# Mutating a minibinder against a fungal thioredoxin domain

A proline near the start of a helix marked this site on a thioredoxin domain-containing protein from Dikarya. Its ring offered a small nonpolar surface among serines, lysines and acidic side chains. The binder was a helical miniprotein of 93 residues.

Target: MPLIEKSYPAIMSAIKGSSLPKTSFLVFYSSIVDGKMWCPDCVDVEPSVREAFDGAEKPEAMLFYVGKKEEWRTPENVARVDWNVRGIPTVIKLEEGKETARVTETEILDKGKWQAFLKN

Starting binder: NIEELMKREHARQFNQALRELKADLERLKRRPTAKAAQDLVDYIEGIMEYLERLPVSPRDRRYFERELRRYRREARRILRRARRREGHHHHHQ

Predicted starting complex, target first:
């Protein structure tokens, strides 16, 4: 399946009441400003994340852009409130809609840690 | 003002959800099974529930509630028709 952005209400509805695959992922990125994500760490991990999730027979993942810098900095940002996301990029692993693991930039860029996180 | 910024961002997210939902409904119309229609009704109801929790302006709230109810009505119509077609095979208990 292509890795594409979903609106946050759609993500939350899918997690709460919809059928999800047993294993799915949630990707938190900075929003795109002037053609690229404003957070350089998000830019750095993007190839690895795309490789893992974008394409046929890849695990199900939902992508959310957390906002511009000002929106991200507010403590009321939905990613902070609902998921306790403290930094971006963050990838969260869901089992039956519940978080079982998360990784940030340094783990994503560490091939061994990234592959271990992606494994069932 | 941060509160107003967040209300605008929330509204942007719900407008995007409505656009996604329009596409979902068009896909359902092309293959209108009872399961797909029921799944879409449940999905819309999840979005409506989330709207109750998220700050938006009163004007935006009225708009989103109206639009979500409209999409739900249409998905429910499709569901009823699909159930009648599929119910001809008689699986009651």

All structures and outcomes here were computed, and none was checked by experiment.

In the starting model, binder helices 1 and 2 met the target around that proline, P9, while the early turns of helix 1 reached target E70, E71 and T74. Each trial mutated the baseline, meaning the best design up to that point, and was compared with it.

## Trial 1: I47F

I47F was predicted to be strongly deleterious. The isoleucine, in binder helix 2, had rested against target P9. With phenylalanine the binder adopted another pose, and the new ring lay against target P75 instead. The space beside P9 may have been too tight for an aromatic ring.

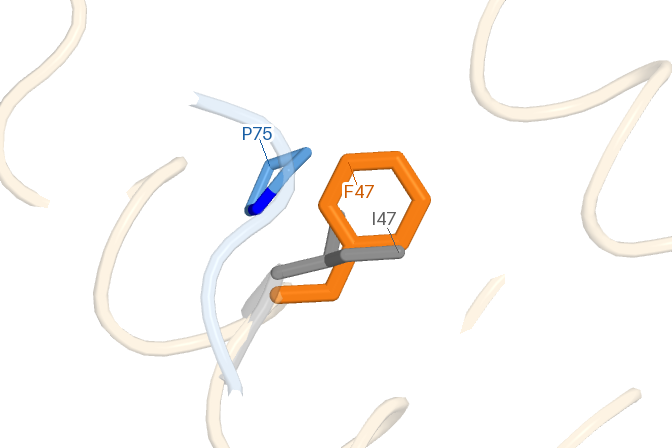
I47F with target P75, the old binder overlaid on the new pose, showing the old side chain in gray, the new one in orange and the target in blue. Only one of the repeated predictions is pictured each time, with dashes for its possible hydrogen bonds; some don't hold up in repeat predictions, and the text doesn't count them.

## Trial 2: E49F

E49F was expected to give a weaker binder. This helix 2 glutamate had lain against target K16 and formed a salt bridge with it. Phenylalanine, which cannot pair with a charge in that way, found no consistent partner, and the pose changed. Losing the acid near K16 was a plausible cause.

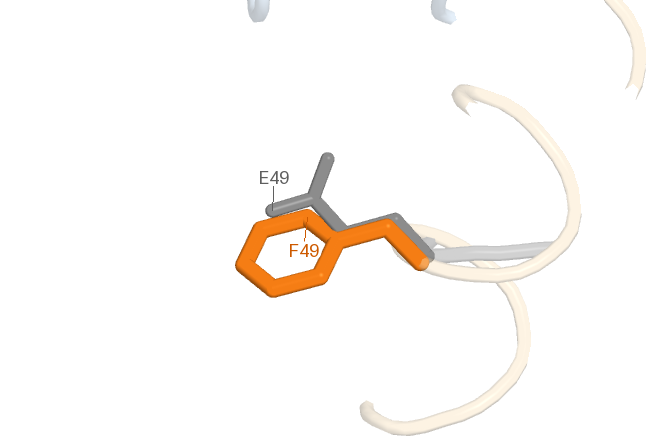
E49F with the old binder overlaid on the new pose and no target residue near enough to draw.

## Trial 3: E20D+Y43D

E20D+Y43D brought a large predicted loss. In helix 1, E20 had hydrogen-bonded to the side chain and backbone of target S7. In helix 2, Y43 had covered target A10, S13 and A14, with a backbone hydrogen bond to S13. The variant could not be placed reliably. Aspartate would cover the alanines poorly, but this trial alone could not separate the mutations.

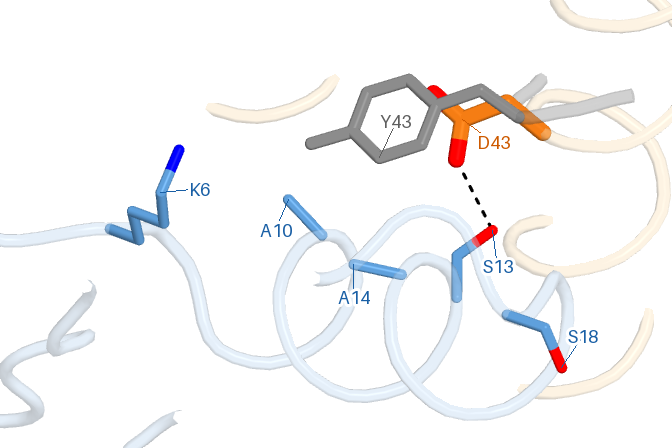
Y43D with target K6, A10, S13, A14 and S18.

## Trial 4: F14V

F14V was predicted to destabilize the complex severely. The helix 1 phenylalanine had contacted target P9, and with valine no dependable pose emerged. Aromatic faces associate well with proline rings, and a short, branched side chain probably could not supply that surface.

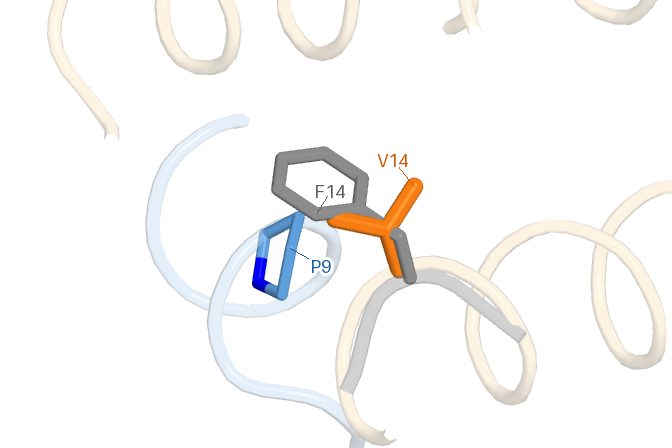
F14V with target P9.

## Trial 5: I47L

The variant carrying I47L was expected to be a much weaker binder. The contact between binder I47 and target P9 gave way to an uncertain placement, although leucine has the same size and only moves a branch. Together with I47F, this suggested that the position depended on shape as well as hydrophobicity.

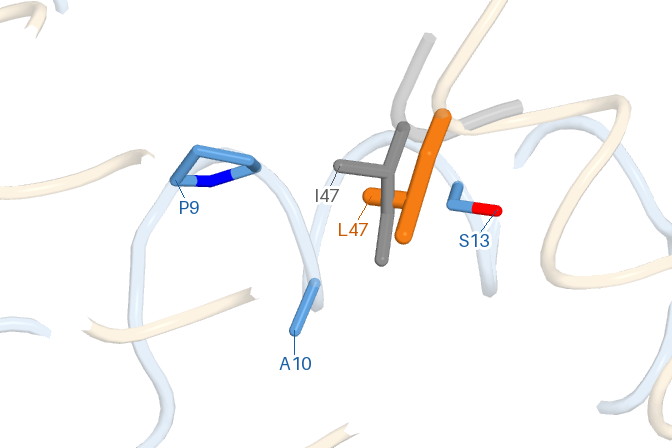
I47L with target P9, A10 and S13.

## Trial 6: E20D

On its own, E20D was predicted to be neutral. The binder took a different pose, in which the shorter acid lacked the hydrogen bonds to target S7 and only grazed target R86. The contacts did not explain the even outcome. The result pointed to Y43D, alone or in combination, as the likelier problem in trial 3.

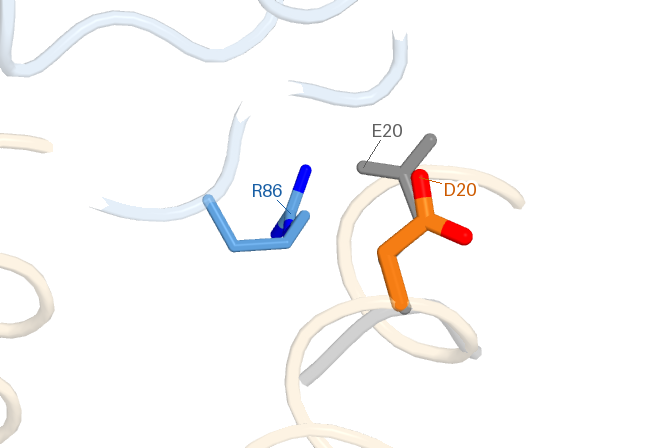
E20D with target R86, the old binder overlaid on the new pose.

## Trial 7: F14Y

F14Y left predicted binding essentially unchanged. Tyrosine sat against target P9 as phenylalanine had, although binder E49 no longer lay along target K16. Compared with valine, this supported the idea that the aromatic ring mattered and an added hydroxyl was tolerated. With no advantage, the mutation was not kept.

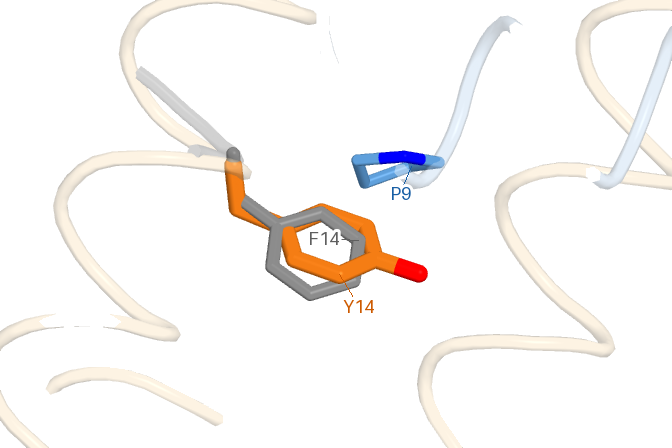
F14Y with target P9.

## Trial 8: E20G+D42R

E20G+D42R was predicted to be highly deleterious, and the binder's position became uncertain. Glycine removed the side chain that had bonded to target S7, and it also tends to loosen helices. Arginine reversed the charge at a helix 2 position that had only brushed target S13. Either could have contributed. Since E20D had lost the S7 bonds without a predicted penalty, their absence was an incomplete explanation.

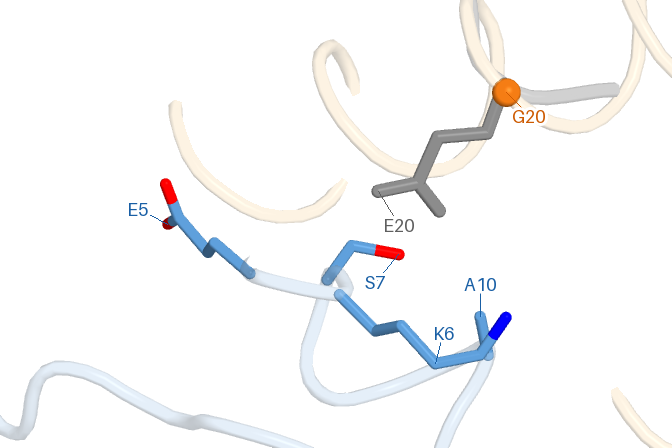
E20G with target E5, K6, S7 and A10, the variant overlaid on the earlier pose.

## Trial 9: I2M+F14K

A large loss was predicted for I2M+F14K. At the start of helix 1, I2 had touched target T74, while F14 had met target P9. No trustworthy arrangement was found for the variant. Replacing the ring with a flexible, charged lysine fitted the pattern at position 14, though the methionine's share remained unknown.

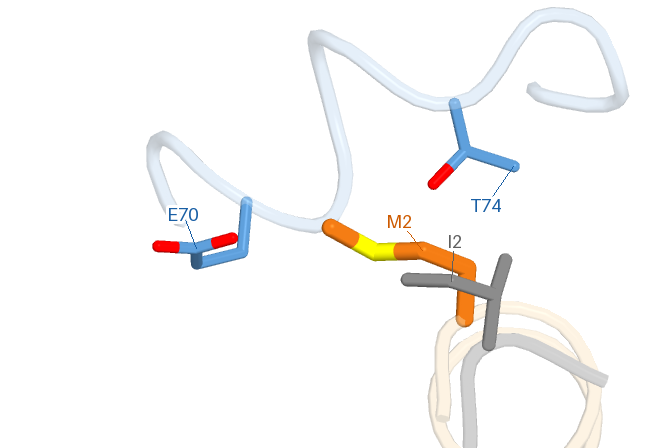
I2M with target E70 and T74.

## Trial 10: Y50E

Y50E was predicted to stabilize the complex greatly, and it became the baseline. The helix 2 tyrosine had contacted target Y8, P9 and M12 and hydrogen-bonded to target D82. Glutamate kept the contacts with P9 and M12 and formed a salt bridge with target K16, despite lying near the like charge of D82.

The neighbors adjusted too. Binder R53, previously close to the positive target K16, gained a salt bridge with target D82, and binder I47 reached target A10. In helix 1, I2, E9 and A17 lost their close contacts with target T74, E71 and P9, respectively. The benefit probably came from better charge matching, with a binder acid and base now facing a target base and acid.

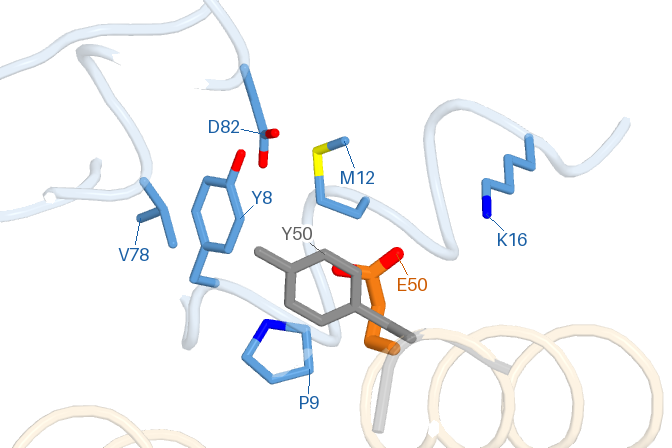
Y50E with target Y8, P9, M12, K16, V78 and D82.

## Trial 11: F14E

F14E was expected to make the new baseline a far weaker binder. Without the phenylalanine against target P9, the model again settled on no reliable pose. A carboxylate has nothing to pair with on a proline ring, and of the residues tried here, only tyrosine had matched phenylalanine.

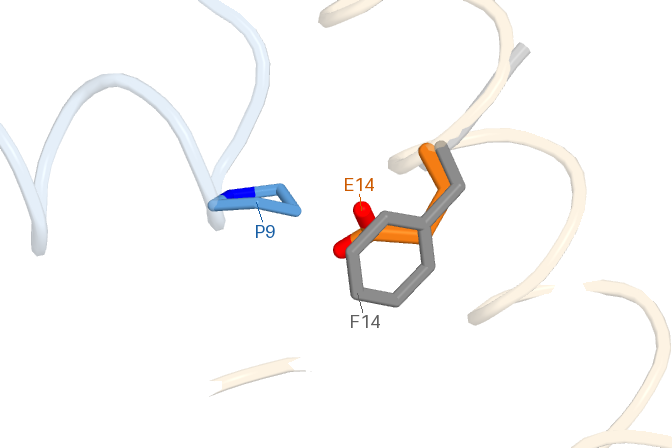
F14E with target P9, the variant overlaid on the earlier pose.

## Trial 12: R53M

R53M produced a steep predicted loss. Methionine kept a long side chain in helix 2 but removed the charge that had paired with target D82, and the binding mode became unclear. Besides making that salt bridge, the arginine may have offset the repulsion between binder E50 and target D82.

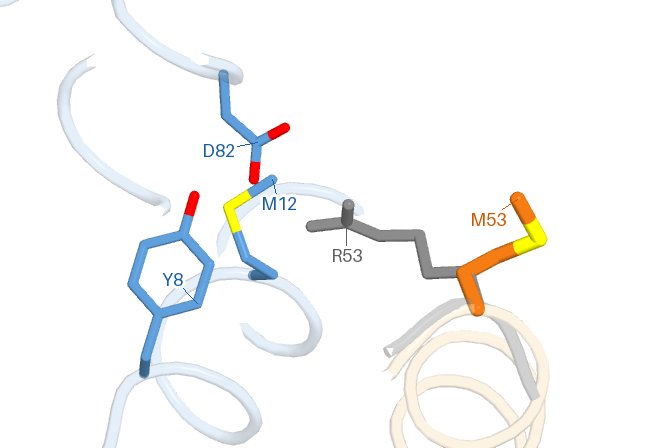
R53M with target Y8, M12 and D82, the variant overlaid on the earlier pose.

## Trial 13: Q16D+I47D

Q16D+I47D was predicted to be severely destabilizing, and the binder could not be positioned with confidence. In helix 1, Q16 had hydrogen-bonded to target E5 and touched S7, while I47 had covered target P9 and A10. In that arrangement, one aspartate would face another acid and the other would cover a nonpolar patch. Both seemed unfavorable, but neither was tested alone.

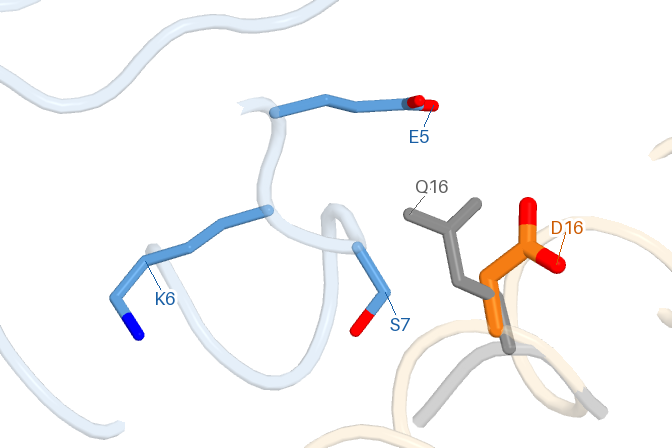
Q16D with target E5, K6 and S7, the variant overlaid on the earlier pose.

## Trial 14: L54Q

The prediction for L54Q was a plain loss. The leucine, in the loop after helix 2, had lightly touched target V78, and glutamine made only glancing contact with target Y8, V78 and D82. Binder A17 regained target P9, but binder R12 lost a salt bridge with target E71, Q13 lost its packing against target Y8, and I47 left target A10. A polar residue at this edge may have shifted how both helices sat.

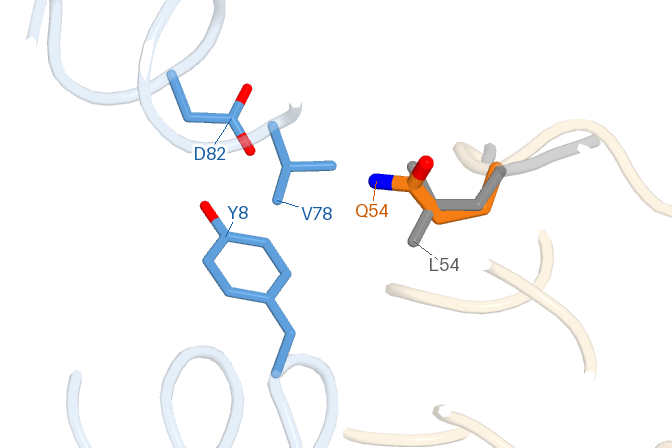
L54Q with target Y8, V78 and D82.

## Trial 15: L5F+Q13N

L5F+Q13N, both in helix 1, was predicted to be deleterious. Phenylalanine kept the leucine's contacts with target E70 and E71. Q13 had hydrogen-bonded to the backbone of target Y8 and nestled among Y8, P9 and F64, whereas asparagine retained only P9. Binder E9 gained contact with target E71, and binder D39 a hydrogen bond to target S19. The shorter reach of asparagine was a likely cause of the loss, although it was not isolated.

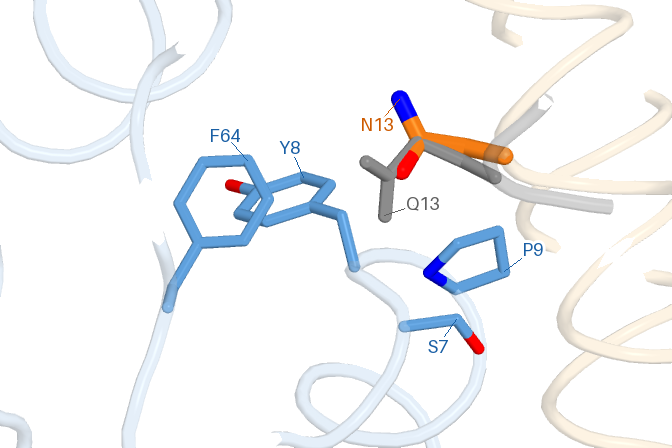
Q13N with target S7, Y8, P9 and F64.

## Trial 16: E9L

E9L was expected to yield a stronger binder and was carried forward. The helix 1 glutamate had sat close to target E71, placing like charges together. Leucine rested against E71 instead, and binder M6 also gained contact with it. The mutation probably relieved repulsion while offering a nonpolar surface to the hydrocarbon part of the target glutamate.

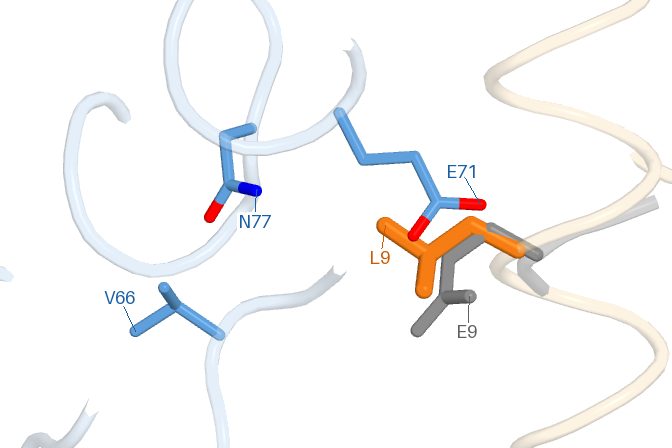
E9L with target V66, E71 and N77.

## Trial 17: Q16K+Y43H

Q16K+Y43H was predicted to be beneficial, and both mutations entered the baseline. At binder position 16, the hydrogen bond to target E5 became a salt bridge, and the lysine lay along E5 where glutamine had touched S7. Histidine at position 43 covered less than tyrosine, giving up target A14, but kept A10 and the backbone hydrogen bond to S13 and added a further hydrogen bond to that serine. Each change suited its surroundings, so the gain could be assigned only to the pair.

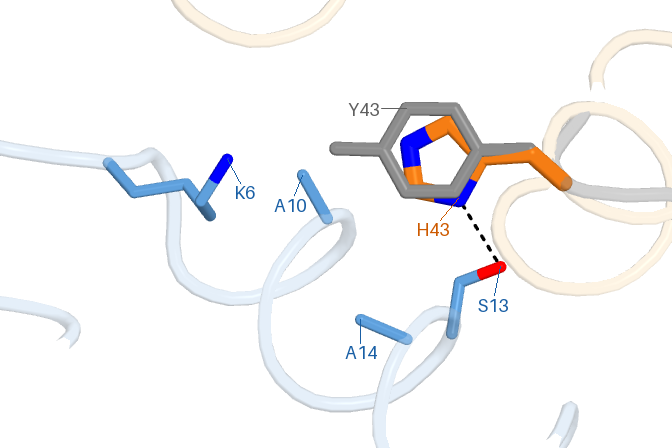
Y43H with target K6, A10, S13 and A14.

## Trial 18: L5H+A17M

For L5H+A17M, a major loss was predicted, with no well-defined pose. In helix 1, L5 had leaned against target E70 and E71, and A17 had only skimmed target S7. Histidine made the first position more polar, and methionine may have crowded the second. Their separate effects were unresolved, and the baseline stood.

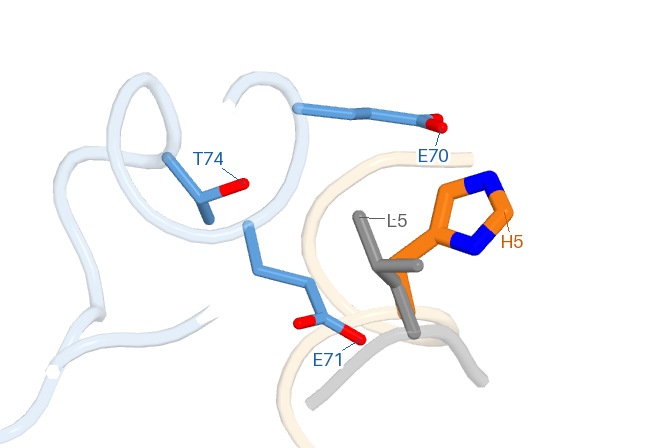
L5H with target E70, E71 and T74.

## The final design

The best design was that of trial 17, carrying E9L+Q16K+Y43H+Y50E. It was expected to be a much stronger binder than the starting design, and its interface was modelled with confidence.

Final binder: NIEELMKRLHARQFNKALRELKADLERLKRRPTAKAAQDLVDHIEGIMEELERLPVSPRDRRYFERELRRYRREARRILRRARRREGHHHHHQ

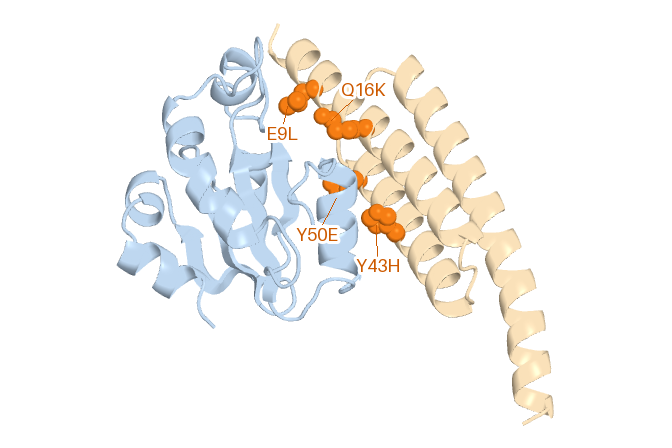
The final complex, with the target in pale blue, the binder in pale orange and the side chains that differ from the start as orange spheres.

## What the predictions favored

At the center, the predictions favored enclosing target P9 with an aromatic residue at binder position 14, either phenylalanine or tyrosine, and isoleucine at 47. Glutamine at binder position 13 completed this core by reaching the backbone of target Y8, though the evidence for it came from a paired mutation.

Around the core, they favored matched charges. Binder E50 faced target K16 and binder R53 faced target D82, while binder R12 paired with target E71. Binder K16 opposite target E5 and binder H43 beside target S13 were favored together. At the edges, leucine did better than glutamate at binder position 9, next to target E71, and better than glutamine at 54, next to target V78. Binder E20 bonded to target S7, although aspartate scored as well in another pose.

The predictions disfavored small or charged residues at binder position 14, reshaping I47, removing the charge of R53, and placing an acid against target E71. Phenylalanine in place of E49 was also unfavorable in the starting design. Overall, they favored a closely fitted nonpolar patch over the proline, bordered by side chains that complemented the target's charges.